Researcher: The target is 7,8-dihydroneopterin aldolase from Bacteroidales: MKTIEIALSDLHFHARHGVFKQENIVGNEFIVALNVRIPFTDGIDDDDLDATISYADLYDIIADEMKRPRKLLETVANDICLRICGKWPQILSGEITICKSTPPIPGITGSASVRLFF

The starting nanobody, numbered sequentially like the target, is: QVQLQESGGGLVQAGDSLRLSCTTSGSSLSLYIMGWFRQAPGEEREFGASISLEGRTAYADSVKGRFTISRDNAKNTVYLQMNSLKAEDTAVYYCAARRPVAEEPGDGYKYWGQGTQVTVSS

Modeller: All structures and binding effects here are computed, and none has been tested experimentally.

Researcher: What happens with tryptophan in place of the nanobody's Ser50 and tyrosine in place of Glu103?

Modeller: The pair is predicted to weaken binding greatly. Ser50, in CDR2, hydrogen-bonds to the backbone of target Pro89 and Gln90. Tryptophan touches both, plus target Pro39, but loses those bonds, and several framework contacts go too. Its bulk may disturb a close fit. Neither residue at CDR3 position 103 keeps hold of the target.

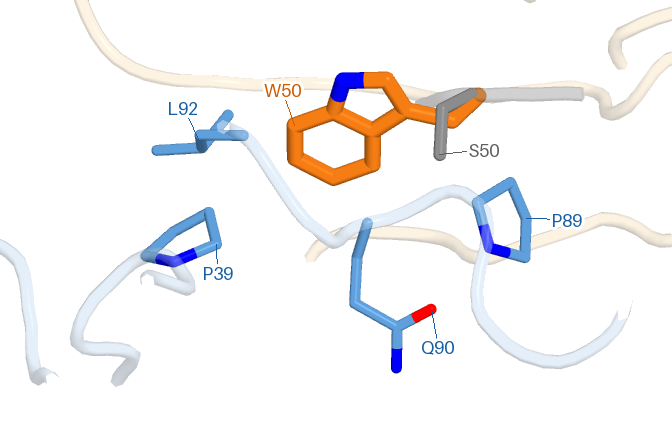
Tryptophan in place of Ser50 near target Pro39, Pro89 and Gln90, with the old side chain gray, the new one orange and target residues blue. Only one of the repeated predictions is pictured each time, with dashes for its possible hydrogen bonds; the text counts only contacts that most of the models share.

Researcher: And glutamine in place of Arg98, with tyrosine in place of Gly106?

Modeller: That design is far less likely to bind, by the model, and has no reliable pose. Both CDR3 residues originally make hydrogen bonds, Arg98 to the backbone of target Ile91 and Gly106 through its own backbone to target Ser93. Either substitution could be responsible.

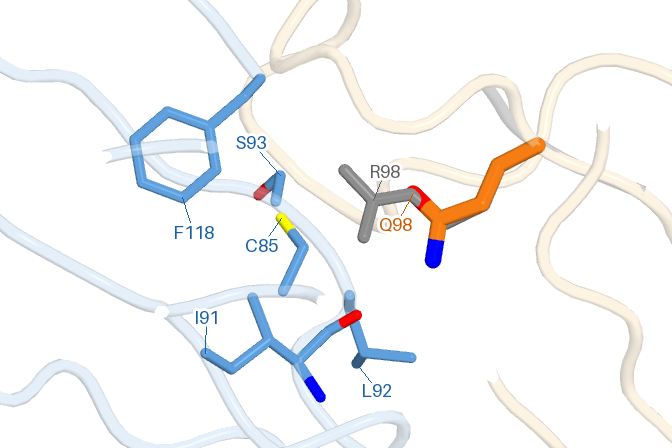
Glutamine in place of Arg98, overlaid on the earlier pose near target Ile91 and Leu92.

Researcher: How about leucines in place of Ser50 and Ser52?

Modeller: They are predicted to be strongly deleterious, leaving the binding position uncertain. These CDR2 serines hydrogen-bond to the target backbone at Gly86, Pro89 and Gln90. Leucine is larger and has no hydroxyl, so it probably suits this exposed backbone poorly.

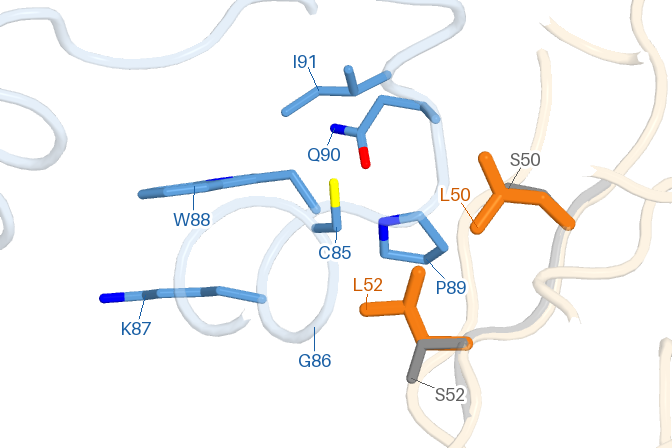
Leucines in place of Ser50 and Ser52, overlaid on the earlier pose near target Gly86, Pro89 and Gln90.

Researcher: What about asparagine in place of Arg98 and valine in place of Ala102?

Modeller: Predicted binding weakens sharply, with no dependable pose. Ala102, in CDR3, pairs backbones with target Phe117 and rests against that residue and Phe118. Valine might crowd this spot, while asparagine may be too short to reach target Ile91.

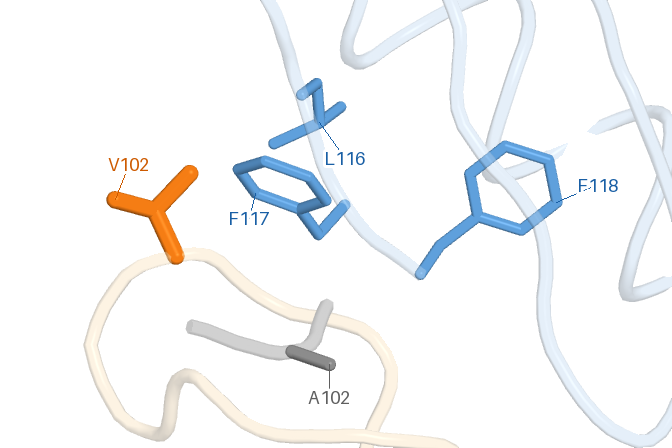
Valine in place of Ala102, overlaid on the earlier pose near target Phe117 and Phe118.

Researcher: Suppose CDR3 has isoleucine in place of Pro100 and tryptophan in place of Glu103?

Modeller: The model makes binding much less likely and cannot place the nanobody with confidence. Pro100 lies against Leu82 on a target helix, while Glu103 has no lasting partner. Losing proline's rigidity could alter the loop, though tryptophan may contribute too.

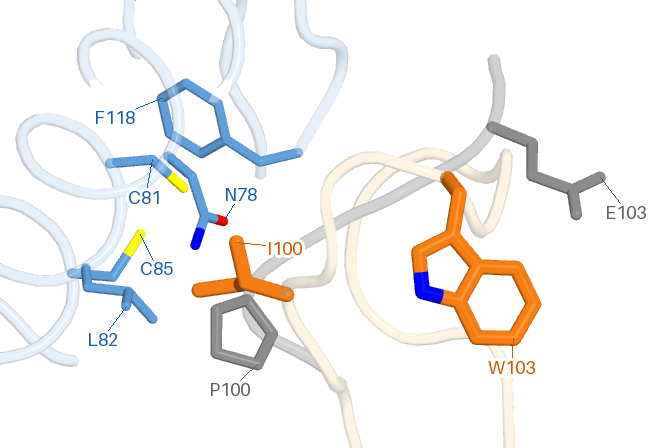
Isoleucine in place of Pro100 and tryptophan in place of Glu103, near target Leu82 and Phe118.

Researcher: What do leucine in place of Arg56 and proline in place of Gly108 do?

Modeller: Together they are predicted to strengthen binding, giving the best design so far. In CDR2, leucine keeps the contact with target Lys87, perhaps benefiting from removing a positive charge beside it. In CDR3, proline trades glycine's backbone bond with target Leu92 for contact with Ser93 and Phe118. The nanobody's Arg98 gains a bond to the Leu92 backbone, while its Tyr109 loosens there. The credit cannot be divided between the substitutions.

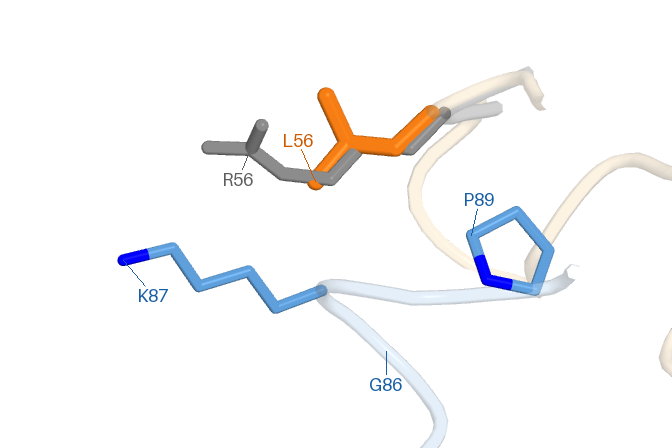
Leucine in place of Arg56 near target Lys87.

Researcher: Keeping those, what about asparagine in place of Glu54 and leucine in place of Ala102?

Modeller: This step is predicted to be deleterious. CDR2 position 54 only grazes target Gly86 either way. Leucine preserves the backbone pairing with target Phe117, but both it and the nanobody's Pro108 lose target Phe118, suggesting that extra bulk pushes the loop away.

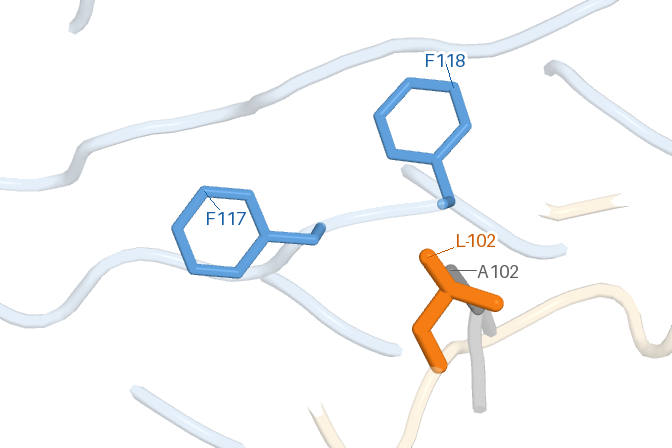
Leucine in place of Ala102 near target Phe117 and Phe118.

Researcher: And tyrosine in place of Arg98, alone?

Modeller: Binding is predicted to be far weaker, and no trustworthy pose emerges. Arginine's long, flexible side chain donates hydrogen bonds to the backbone of target Ile91 and Leu92, which a rigid ring with one hydroxyl probably cannot reproduce.

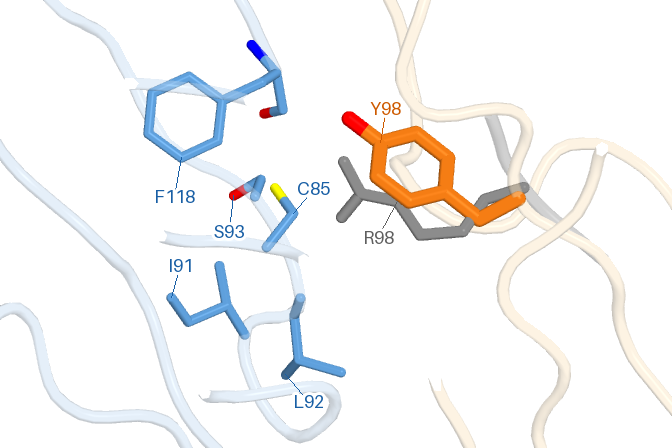
Tyrosine in place of Arg98, overlaid on the earlier pose near target Ile91 and Leu92.

Researcher: What about isoleucine in place of Pro108?

Modeller: It is predicted to be highly deleterious. Contact shifts from target Ser93 and Phe118 to Leu92. The nanobody's Tyr109 returns to Leu92, and its Arg98 loses the bond there. A bulky, branched side chain may fit this part of CDR3 badly.

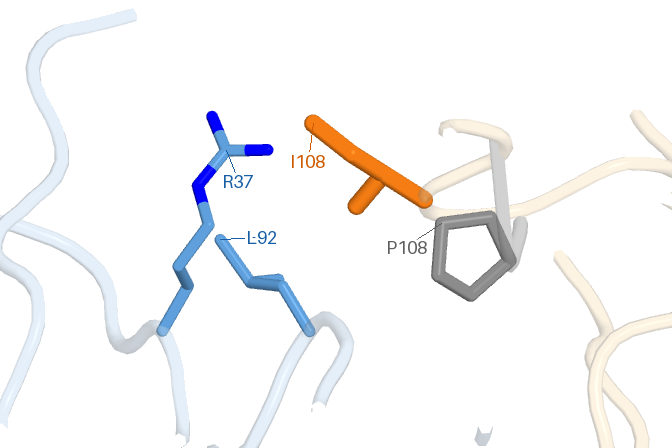
Isoleucine in place of Pro108 near target Arg37 and Leu92, with the earlier binder overlaid on the new pose.

Researcher: How does tyrosine in place of Pro100 fare?

Modeller: It is less likely to bind, by the model. Tyrosine keeps target Leu82 and adds Cys85, while the nanobody's Ser52 loses its contact with target Pro89. Proline's restraint on the loop may be worth more than the added surface.

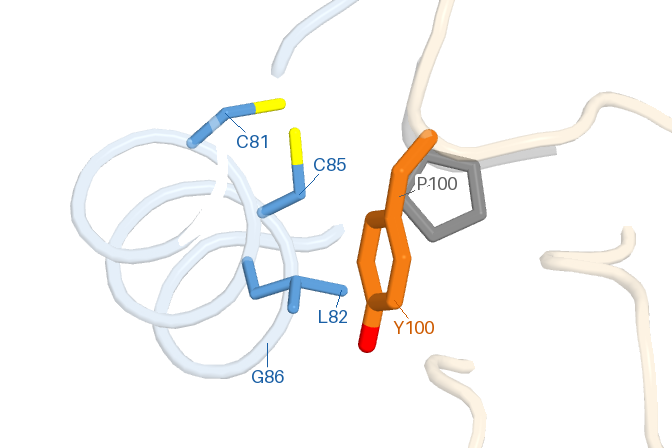
Tyrosine in place of Pro100 near target Leu82 and Cys85.

Researcher: And phenylalanine in place of Tyr109, in CDR3?

Modeller: The prediction is weaker binding. Tyrosine only brushes target Pro89 and Leu92, whereas phenylalanine settles against Leu92, and the nanobody's Ile33 and Asp61 gain contacts too. These gains don't explain the result.

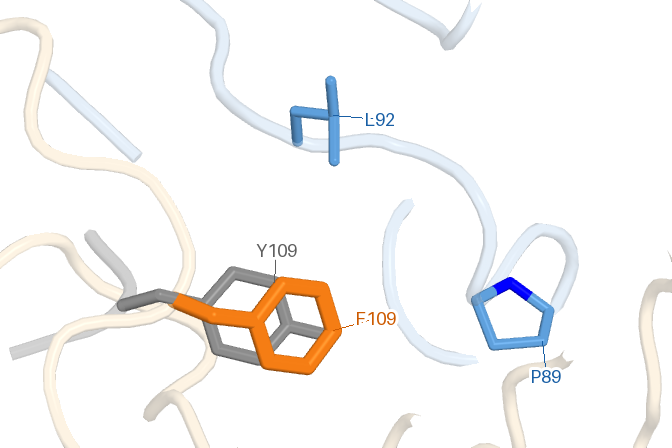
Phenylalanine in place of Tyr109 near target Pro89 and Leu92.

Researcher: What about methionine in place of Arg98?

Modeller: By the model, binding becomes far less likely, with no settled pose. Methionine is long and flexible but cannot donate arginine's hydrogen bonds to the target backbone, so reach alone seems insufficient.

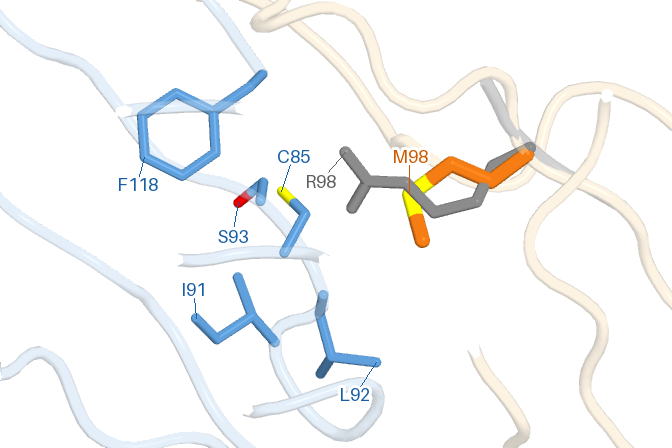
Methionine in place of Arg98, overlaid on the earlier pose near target Ile91 and Leu92.

Researcher: What does tyrosine in place of Leu53 do?

Modeller: It is predicted to be beneficial and joins the best design so far. Leucine, in CDR2, has no consistent target contact. Tyrosine lies against Cys85 and Gly86 on the target helix and hydrogen-bonds to the backbone of Leu82 and Gly86. Glycine's lack of a side chain plausibly leaves room for a flat ring. The nanobody's Ile33, Glu54 and Pro100 also gain contacts, though its Ala58 loses target Pro89.

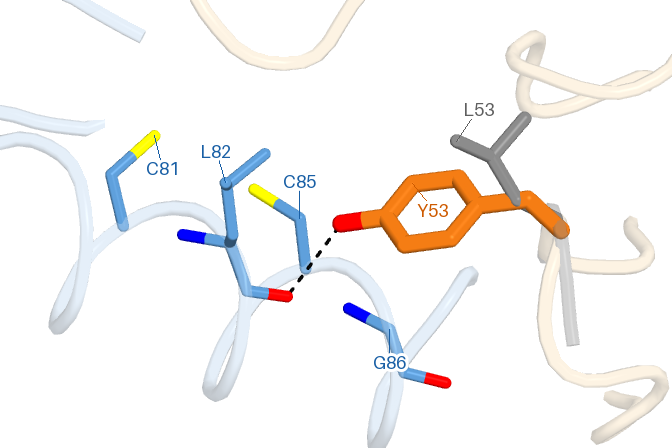
Tyrosine in place of Leu53 near target Leu82, Cys85 and Gly86.

Researcher: From there, what about threonine in place of Val101 and arginine in place of Gly106?

Modeller: They are predicted to weaken binding substantially. Valine's hydrophobic contact with target Leu116 disappears, and position 106 touches the target only lightly before and after. The nanobody's Ala102 loses its backbone bond to target Phe117, and both it and Pro108 leave target Phe118. This stretch of CDR3 appears to peel off the target strand.

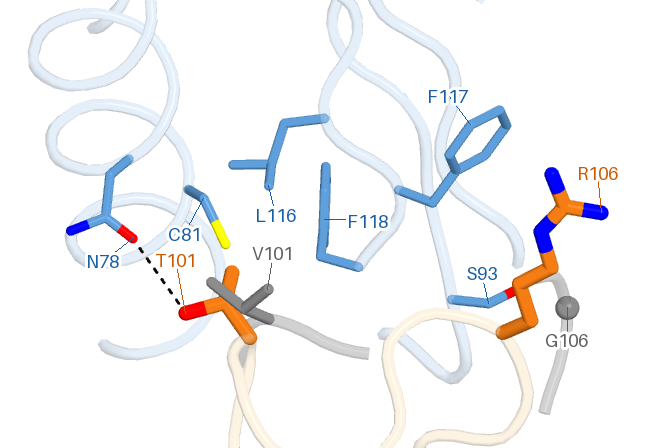
Threonine in place of Val101 and arginine in place of Gly106, near target Leu116, Phe117 and Phe118.

Researcher: And phenylalanine in place of Tyr53?

Modeller: That is predicted to be about neutral, so tyrosine stays. Phenylalanine covers target Leu82, Cys85 and Gly86 without the hydrogen bonds, suggesting that the ring supplies most of the benefit.

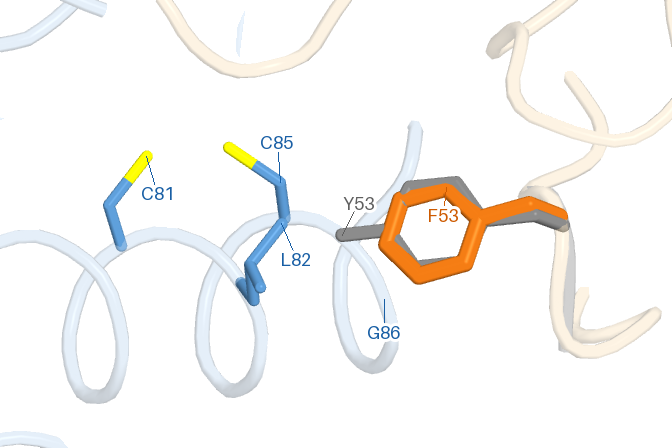
Phenylalanine in place of Tyr53 near target Leu82, Cys85 and Gly86.

Researcher: How about serine in place of Pro108 and proline in place of Lys110?

Modeller: Predicted binding strengthens, and both substitutions enter the best design so far. Serine gives up target Ser93 and Phe118 but stays against Leu92 and hydrogen-bonds to its backbone, while the nanobody's Arg98 loses its bond there. Position 110 has no persistent target contact with either residue, though proline may stiffen the base of CDR3. Either substitution could account for the gain.

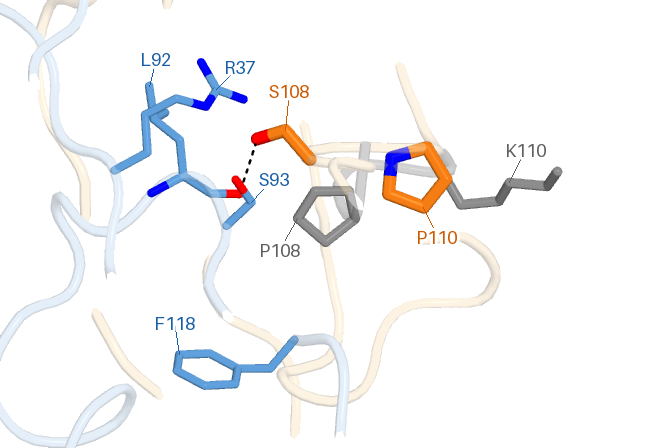
Serine in place of Pro108 and proline in place of Lys110, near target Leu92, Ser93 and Phe118.

Researcher: What about isoleucine in place of Ser50 and valine in place of Tyr53?

Modeller: The combination is predicted to be severely deleterious, and the pose becomes unreliable. Isoleucine cannot make serine's hydrogen bonds to target Pro89 and Gln90, and valine lacks the ring that covers target Cys85 and Gly86. Both losses may matter.

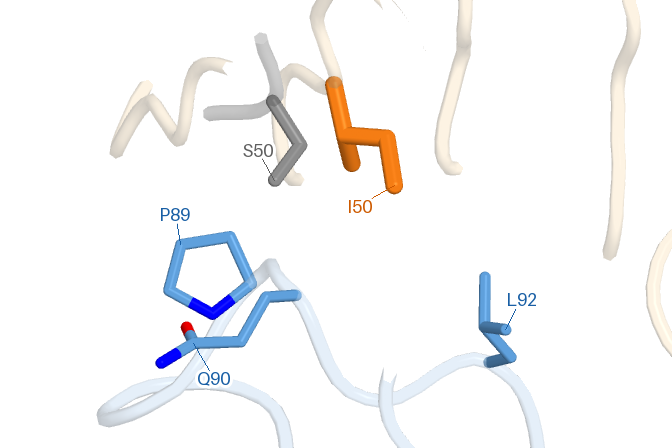
Isoleucine in place of Ser50 near target Pro89 and Gln90.

Researcher: Which design comes out best overall?

Modeller: The one carrying Tyr53, Leu56, Ser108 and Pro110. It has a confidently modelled interface and is predicted to bind far better than the start.

Its sequence is: QVQLQESGGGLVQAGDSLRLSCTTSGSSLSLYIMGWFRQAPGEEREFGASISYEGLTAYADSVKGRFTISRDNAKNTVYLQMNSLKAEDTAVYYCAARRPVAEEPGDSYPYWGQGTQVTVSS

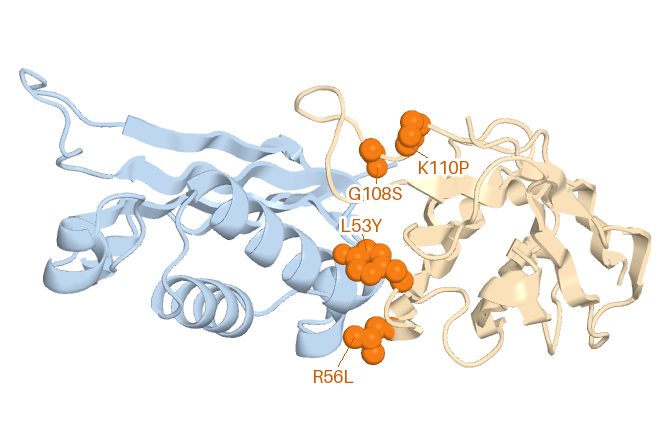
The final complex, with the target pale blue, the binder pale orange and side chains that differ from the start as orange spheres.

Researcher: So what does this target want from a binder?

Modeller: The predictions favor hydrogen bonds to the target's exposed backbone from Gly86 to Leu92, supplied by small serines at nanobody positions 50, 52 and 108 and by Arg98. They also favor an aromatic ring at 53 over target Cys85 and Gly86. Compact Pro100, Val101 and Ala102 fit CDR3 against target Leu82 and the Leu116 to Phe118 strand, while framework Phe37, Glu44, Phe47 and Asp61 hold the target around Met1 and Pro39 to Gly43. Leu56 and Pro110 are favored too, although each appears only in a paired substitution.

The predictions argue against replacing Arg98, putting bulk at 100 or 108, or removing Tyr109's hydroxyl. Larger side chains at 50, 52, 102 and 106 also look unfavorable, with the caveat that those come only from paired substitutions.